Target, a MarR family winged helix-turn-helix transcriptional regulator from Acinetobacter: MKTLKLDEYFPALLLFLSNKMSLGAHQLYSELFDITVTDWRVISLLALEPEISAKRVCQVIGLDKGTVSRTIARLAKDHMIEILNDPTDGRSNLLVLSKKGLEIHEQAIEIALEREKKILKKLTKDEVKELIRILNILNNDINDVNDVMSKKYLKTDK

Starting design, a 65-residue minibinder: MPTKEELEELEKLFKAKWALKEKLAKMIDEYEKTGELDSEEYDELLKKWRKQFIKFMDMKDKLSQ

Here is the predicted structure of the unmutated complex.
């Protein structure tokens, strides 16, 4: 009988680390700013890529449309983002940080960067650089992997 | 009611921030295709966009009161 070696099975290692980091981030962001870790991810993306669609948010963060939609609605209700008309397509909207959202970002980013430094503290600078490079390679290819596996095992002609 | 001068200033602010937003979006598109991004240039452009966007939103909010 085959079993997974969870301390060597990459998807589980990444997921467990992500869950533990998210729990810690949630405690900080909810107490300090009254936002969730998902709220922070959207705020930080909009600080980096201004005036983007909800579709772009889904693509970058890798969350489902429903979760992103609810997060956007909550952030707009709390006046942390603005929803603007897309001047190139009157039927669609663009998302951007409000003044309040930007103020929250300016306070939270310092904590987020300090936290990242502490998370990575036991790694050398070269190890951090290679880790980031490898994560970007995997992130850029994962949609193709998912497509390949879906075509092989789901609703094939065969 | 907004004056003609106020509406012209709003349009000027919109065009300034929109031009910067388009440059930022193009740099992200190139980054996704090539894996290369001039981080310093992007950050400087983002700071300029932010200053213009705040001016635009301040004027927009005033004129919609």
């Amino acid at each position: 009988m085959k079993t997974l070696k969870l301390d060597e099975y990459f998807p589980a290692l990444l997921l467990f680390l992500s869950n533990k980091m998210s729990l810690g981030a949630h405690q900080l962001y909810s107490e300090l700013f009254d936002i969730t870790v998902t709220d922070w991810r959207v705020i930080s993306l909009l600080a980096l890529e201004p005036e983007i669609s909800a579709k772009r948010v889904c693509q970058v963060i890798g969350l489902d449309k429903g979760t992103v939609s609810r997060t956007i609605a909550r952030l707009a209700k709390d006046h942390m983002i603005e929803i603007l008309n897309d001047p190139t397509d009157g039927r669609s909207n663009l998302l951007v940080l409000s003044k309040k959202g930007l103020e929250i970002h300016e306070q939270a980013i310092e904590i987020a960067l300090e936290r990242e430094k502490k998370i990575l503290k036991k790694l050398t600078k070269d190890e951090v650089k290679e880790l980031i490079r490898i994560l970007n390679i995997l992130n850029n290819d994962i949609n193709d992997v998912n497509d390949v596996m879906s075509k092989k095992y789901l609703k094939t002609d065969k | 009611m907004p004056t003609k001068e106020e509406l012209e200033e709003l349009e000027k602010l919109f065009k300034a921030k929109w031009a910067l937003k388009e440059k930022l979006a193009k740099m992200i598109d190139e980054y996704e295709k090539t894996g290369e991004l001039d981080s310093e240039e992007y950050d400087e452009l983002l700071k300029k966009w932010r200053k213009q966007f705040i001016k635009f939103m301040d004027m927009k909010d005033k004129l919609s009161q």

The site centred on the target's E49–E51 loop and the strands carrying L84, L94 and V96. Binder helix 1 met the loop, with K17, W18 and K21 gathered around target E51, while helix 2 ran across the loop and strands to target K99 and L102. All structures were predicted, and each effect on binding was judged from the modelled interface rather than measured. Each design was compared with the parent sequence, the best one up to that point.

F53Y was predicted to bind better and became the parent sequence. In helix 2, F53 had rested on target L84 and V96. The tyrosine kept V96, exchanged L84 for target L97 and L102, and hydrogen-bonded to the L97 backbone. Its hydroxyl probably helped by anchoring the ring to a polar group within a largely nonpolar patch.

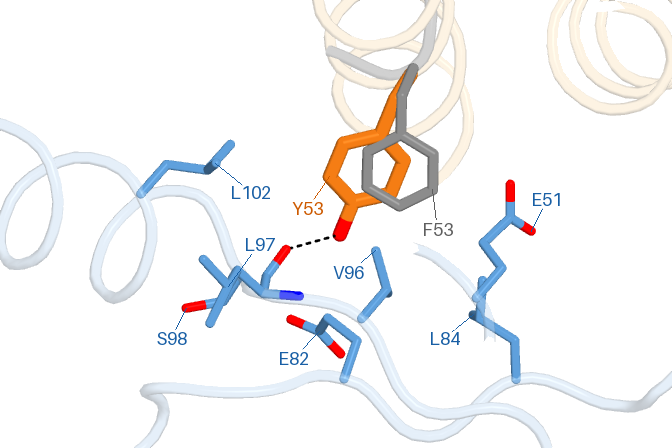
F53Y near target L84, V96, L97 and L102, with the old side chain in gray, the new one in orange and target residues in blue. Each close-up shows one of several predicted models, with close polar atoms joined by dashes; the description keeps to bonds found in a majority of the models.

E32H+Y53M+D58E was predicted to bind worse. H32 made a hydrogen bond to target R56 in place of a salt bridge. M53 lay against target E51 and V96 but could not bond to the L97 backbone, and E58, although still acidic, lost the salt bridge to target K99. Any of these changes could have contributed.

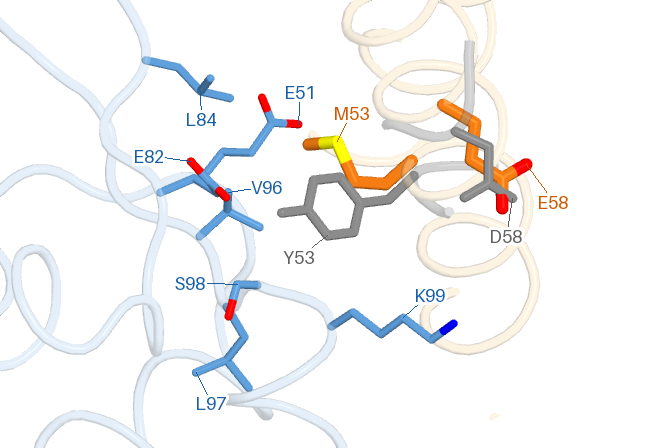
Y53M and D58E with target E51, V96, L97 and K99.

With W49N, predicted binding was worse. The helix 2 tryptophan had covered target P50, E51 and V96 and donated a hydrogen bond to E51, whereas asparagine only grazed P50. The small amide was probably too short to replace either the ring's surface or its bond.

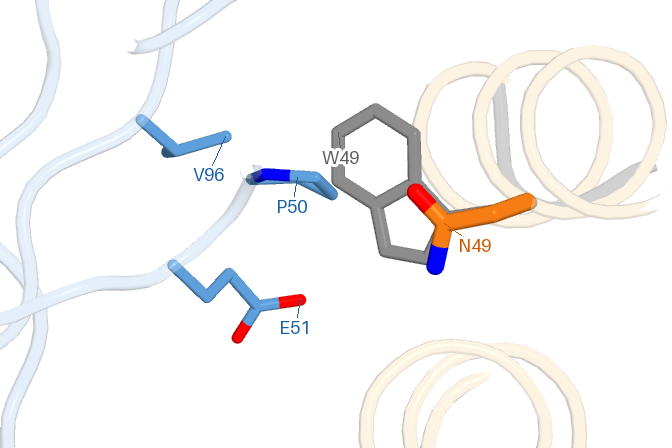
W49N beside target P50, E51 and V96.

E32Q left predicted binding about the same. Neutralizing this helix 1 glutamate reduced its salt bridge with target R56 to a glancing contact, suggesting that the charge pair contributed little.

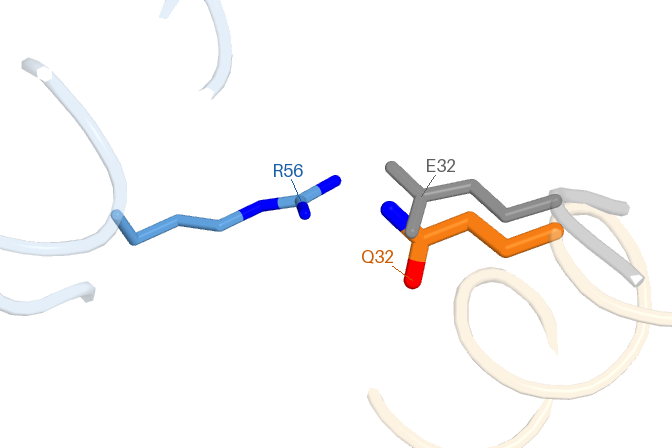
E32Q opposite target R56.

K17Y+R50H+M57H was predicted to bind far worse. Y17 replaced the salt bridge to target E51 with a hydrogen bond. H50 stayed on target L102 and bonded to the A47 backbone, but lacked the parent's salt bridge to target E106, and H57 largely withdrew from target E82. Binder W49 and Y53 also lost their hydrogen bonds, and L24 came off target P50, so the disturbance spread beyond the mutated positions.

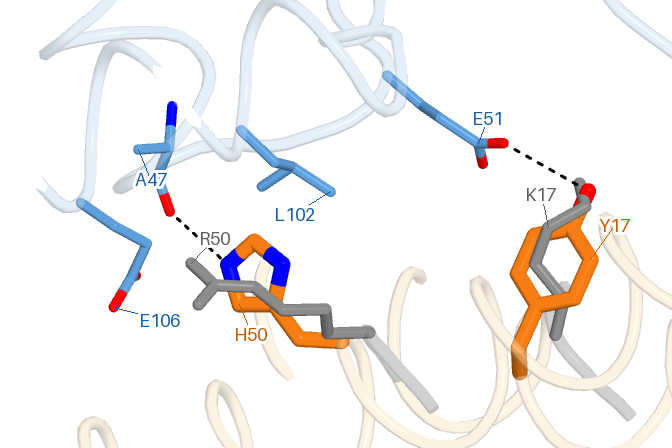
R50H and K17Y with target A47, E51, L102 and E106.

For I54V, the prediction was essentially unchanged. Isoleucine in helix 2 had leaned on target K99, while the shorter valine merely brushed target L102. The packing on K99 appeared dispensable.

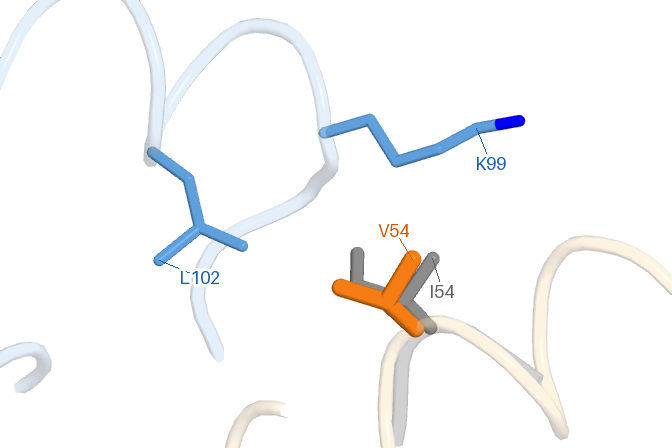
I54V near target K99 and L102.

R50N was predicted to bind about as well as the parent sequence. Asparagine gave up the arginine's salt bridge to target E106 and most of its contact with target L102. Exposed salt bridges often yield little because water solvates both charges well, which may explain this tolerance.

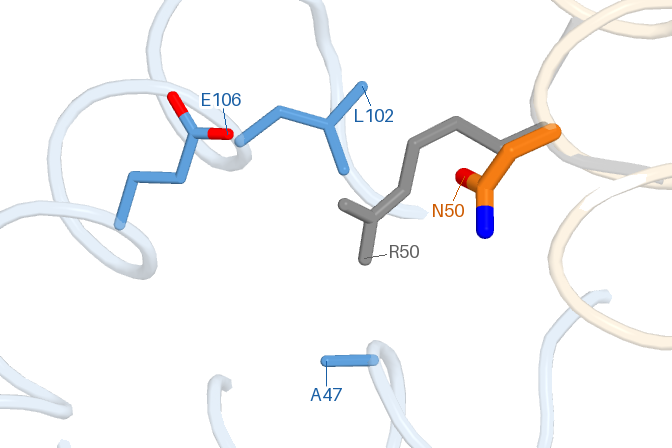
R50N with target A47, L102 and E106.

F14D+W18V+I54W was predicted to bind much worse. In helix 1, F14 had lain on target P87, and W18 had spanned target E51, P87 and L94; neither replacement held a stable contact. W54 packed against target S98 and K99, but binder W49 lost its bond to E51, and K17 and L24 lost packing on the target loop. Stripping aromatic surface from helix 1 was a plausible cause, although the mutations were not separated in this design.

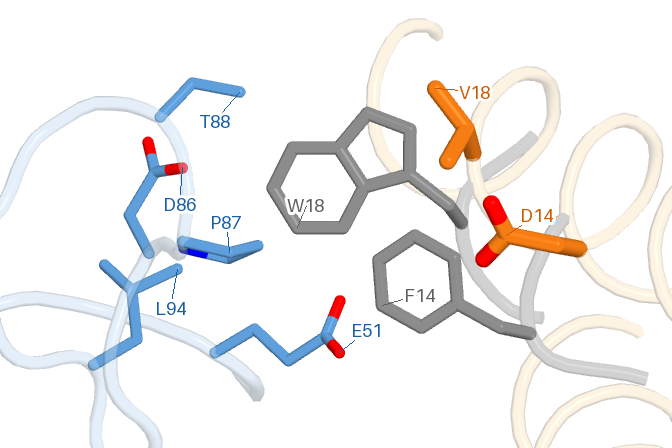
W18V and F14D facing target E51, P87 and L94.

F14T made no appreciable difference to predicted binding, even though threonine lost the contact with target P87. The ring at 14 was therefore not needed by itself. This pointed toward W18V in the preceding design, without excluding an effect of the new aspartate or of I54W.

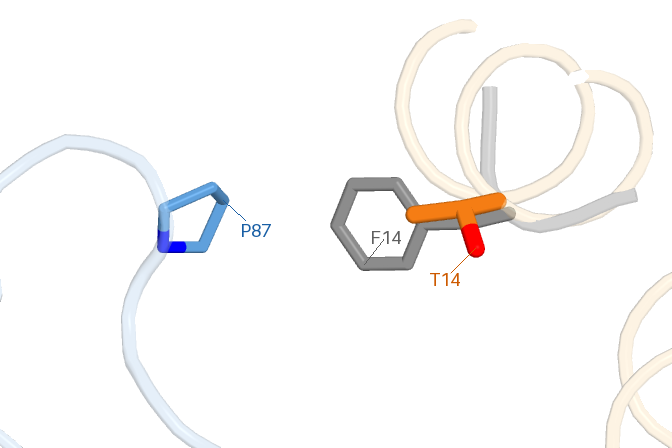
F14T next to target P87.

Predicted binding was far worse for K17Y+Y31F+M57I. Y17 lay against target E51 without the lysine's complementary charge, F31 lost a marginal contact with target N136, and the β-branched I57 no longer rested on target E82. Binder W49 again lost its hydrogen bond to E51. Both designs containing K17Y had fared badly, consistent with a need for positive charge there, but both had also altered position 57.

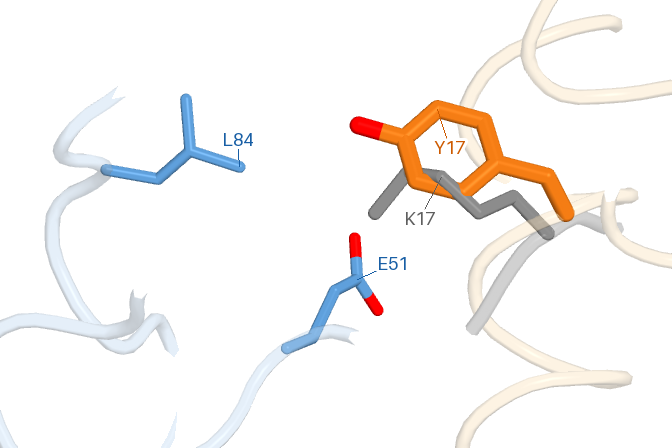
K17Y with target E51 and L84.

K60A was predicted to bind much like the parent sequence. The lysine, late in helix 2, had only skimmed target L84, so shortening it removed little from the interface.

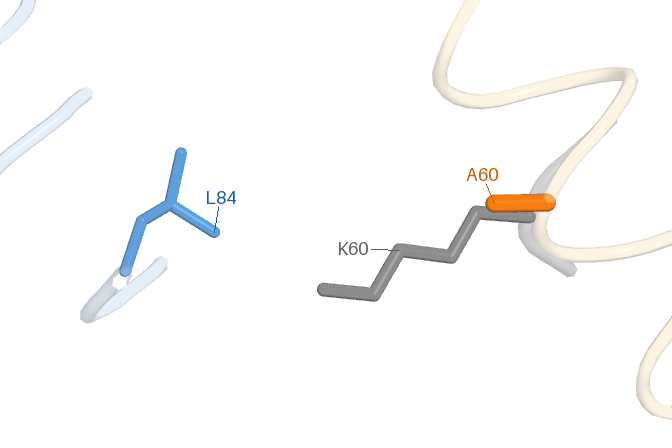
K60A near target L84.

Y31T was likewise neutral in the prediction. Threonine lost the tyrosine's faint contact with target N136, which suggested that this helix 1 position needed no aromatic ring.

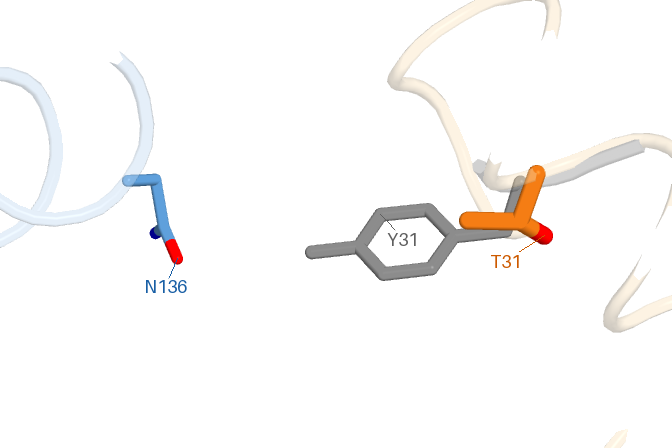
Y31T near target N136.

With D61Y, predicted binding stayed about level. The aspartate had been at the fringe of target K99, and tyrosine found no lasting partner, so its added bulk apparently went unused.

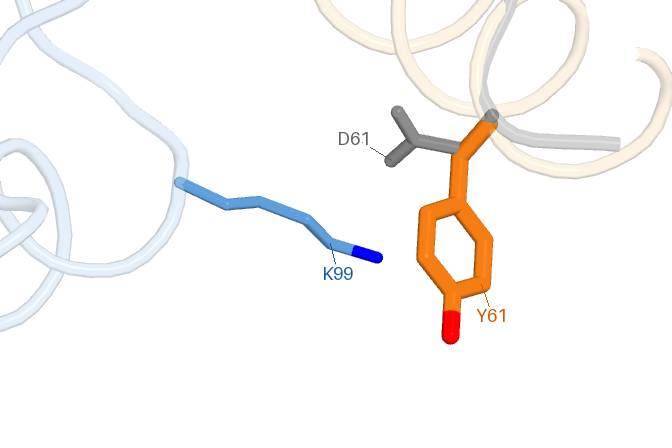
D61Y near target K99.

D58W was predicted to bind worse. Roughly one helical turn from position 61, D58 had formed a salt bridge with target K99, and tryptophan removed it without gaining a steady contact. Together with the bridge lost in the design containing D58E, this suggested that the short acidic side chain was well placed for that lysine.

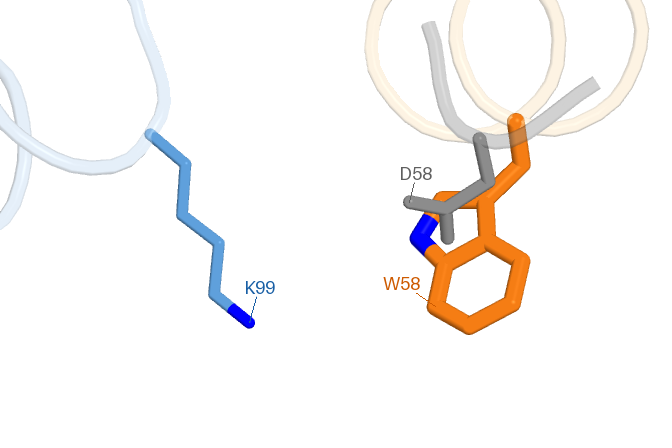
D58W opposite target K99.

K21R+W49Y+M57L was predicted to bind better and became the new parent sequence. R21 retained the packing on target E51 and the bond to its backbone, but not the lysine's bond to the P50 backbone. Y49 gave up target V96 while still covering P50 and E51 and hydrogen-bonding to E51. L57 rested on target E82, as methionine had. Nearby, binder R50 traded packing on target L102 for a bond to the A47 backbone. The contacts did not clearly explain the gain, and no single mutation could be credited.

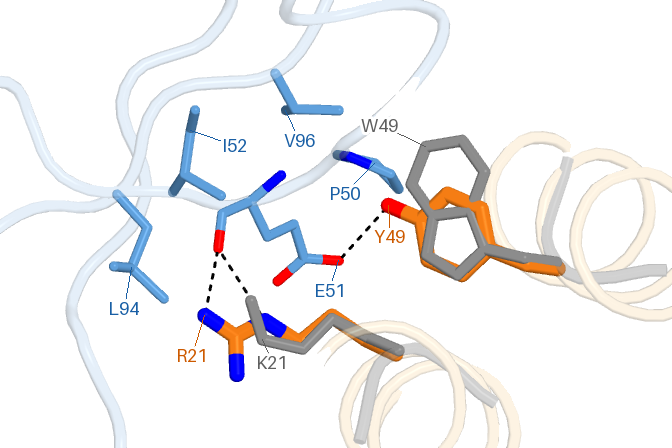
W49Y and K21R with target P50, E51, I52, L94 and V96.

Y49R was predicted to bind far worse than this parent sequence. Arginine kept contact with target P50 and formed a salt bridge with E51, but no longer packed on E51. Along helix 2, L57 shifted from target E82 to K99, and I54 lost K99. As both asparagine and arginine had done worse than an aromatic residue, position 49 seemed to need a flat ring against the loop, for which charge pairing was no substitute.

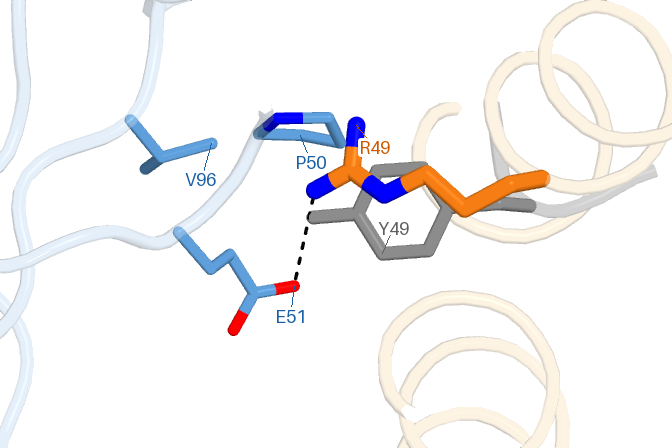
Y49R beside target P50, E51 and V96.

The best design overall carried K21R+W49Y+F53Y+M57L and was predicted to bind far better than the starting design, with a confidently modelled interface.

Final sequence: MPTKEELEELEKLFKAKWALREKLAKMIDEYEKTGELDSEEYDELLKKYRKQYIKFLDMKDKLSQ

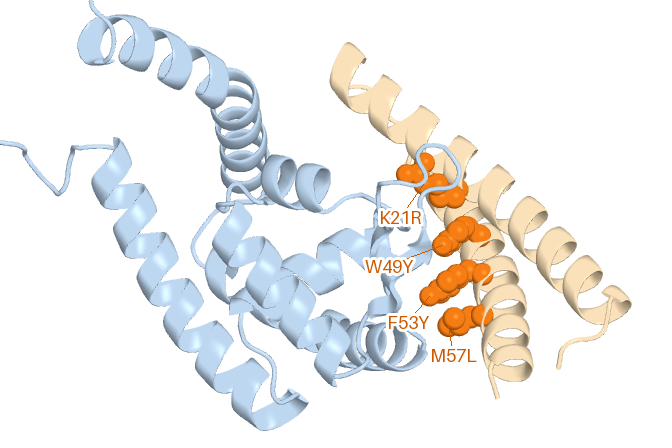
The final complex, with the target in pale blue, the binder in pale orange and side chains differing from the start as orange spheres.

Overall, the predictions favored a binder that enclosed target P50 and E51 and anchored helix 2 on the neighbouring strand. The clearest preferences were an aromatic hydrogen-bond donor at 49 (tyrosine or tryptophan), tyrosine at 53 to bond to the target L97 backbone, and aspartate at 58 to pair with target K99. Evidence from combined mutations also supported, less firmly, keeping K17 and W18 against target E51, a basic residue at 21, and leucine or methionine at 57 against target E82. Binder L24, I28, Y42 and L46 packed along target L48–P50 but were never varied.

Positions 14, 31, 32, 50, 54, 60 and 61 each tolerated the single substitution tried, even where a salt bridge disappeared. The predictions disfavored a small polar or positively charged residue at 49, a bulky aromatic at 58, and combinations that broke the hydrogen bond between position 49 and target E51.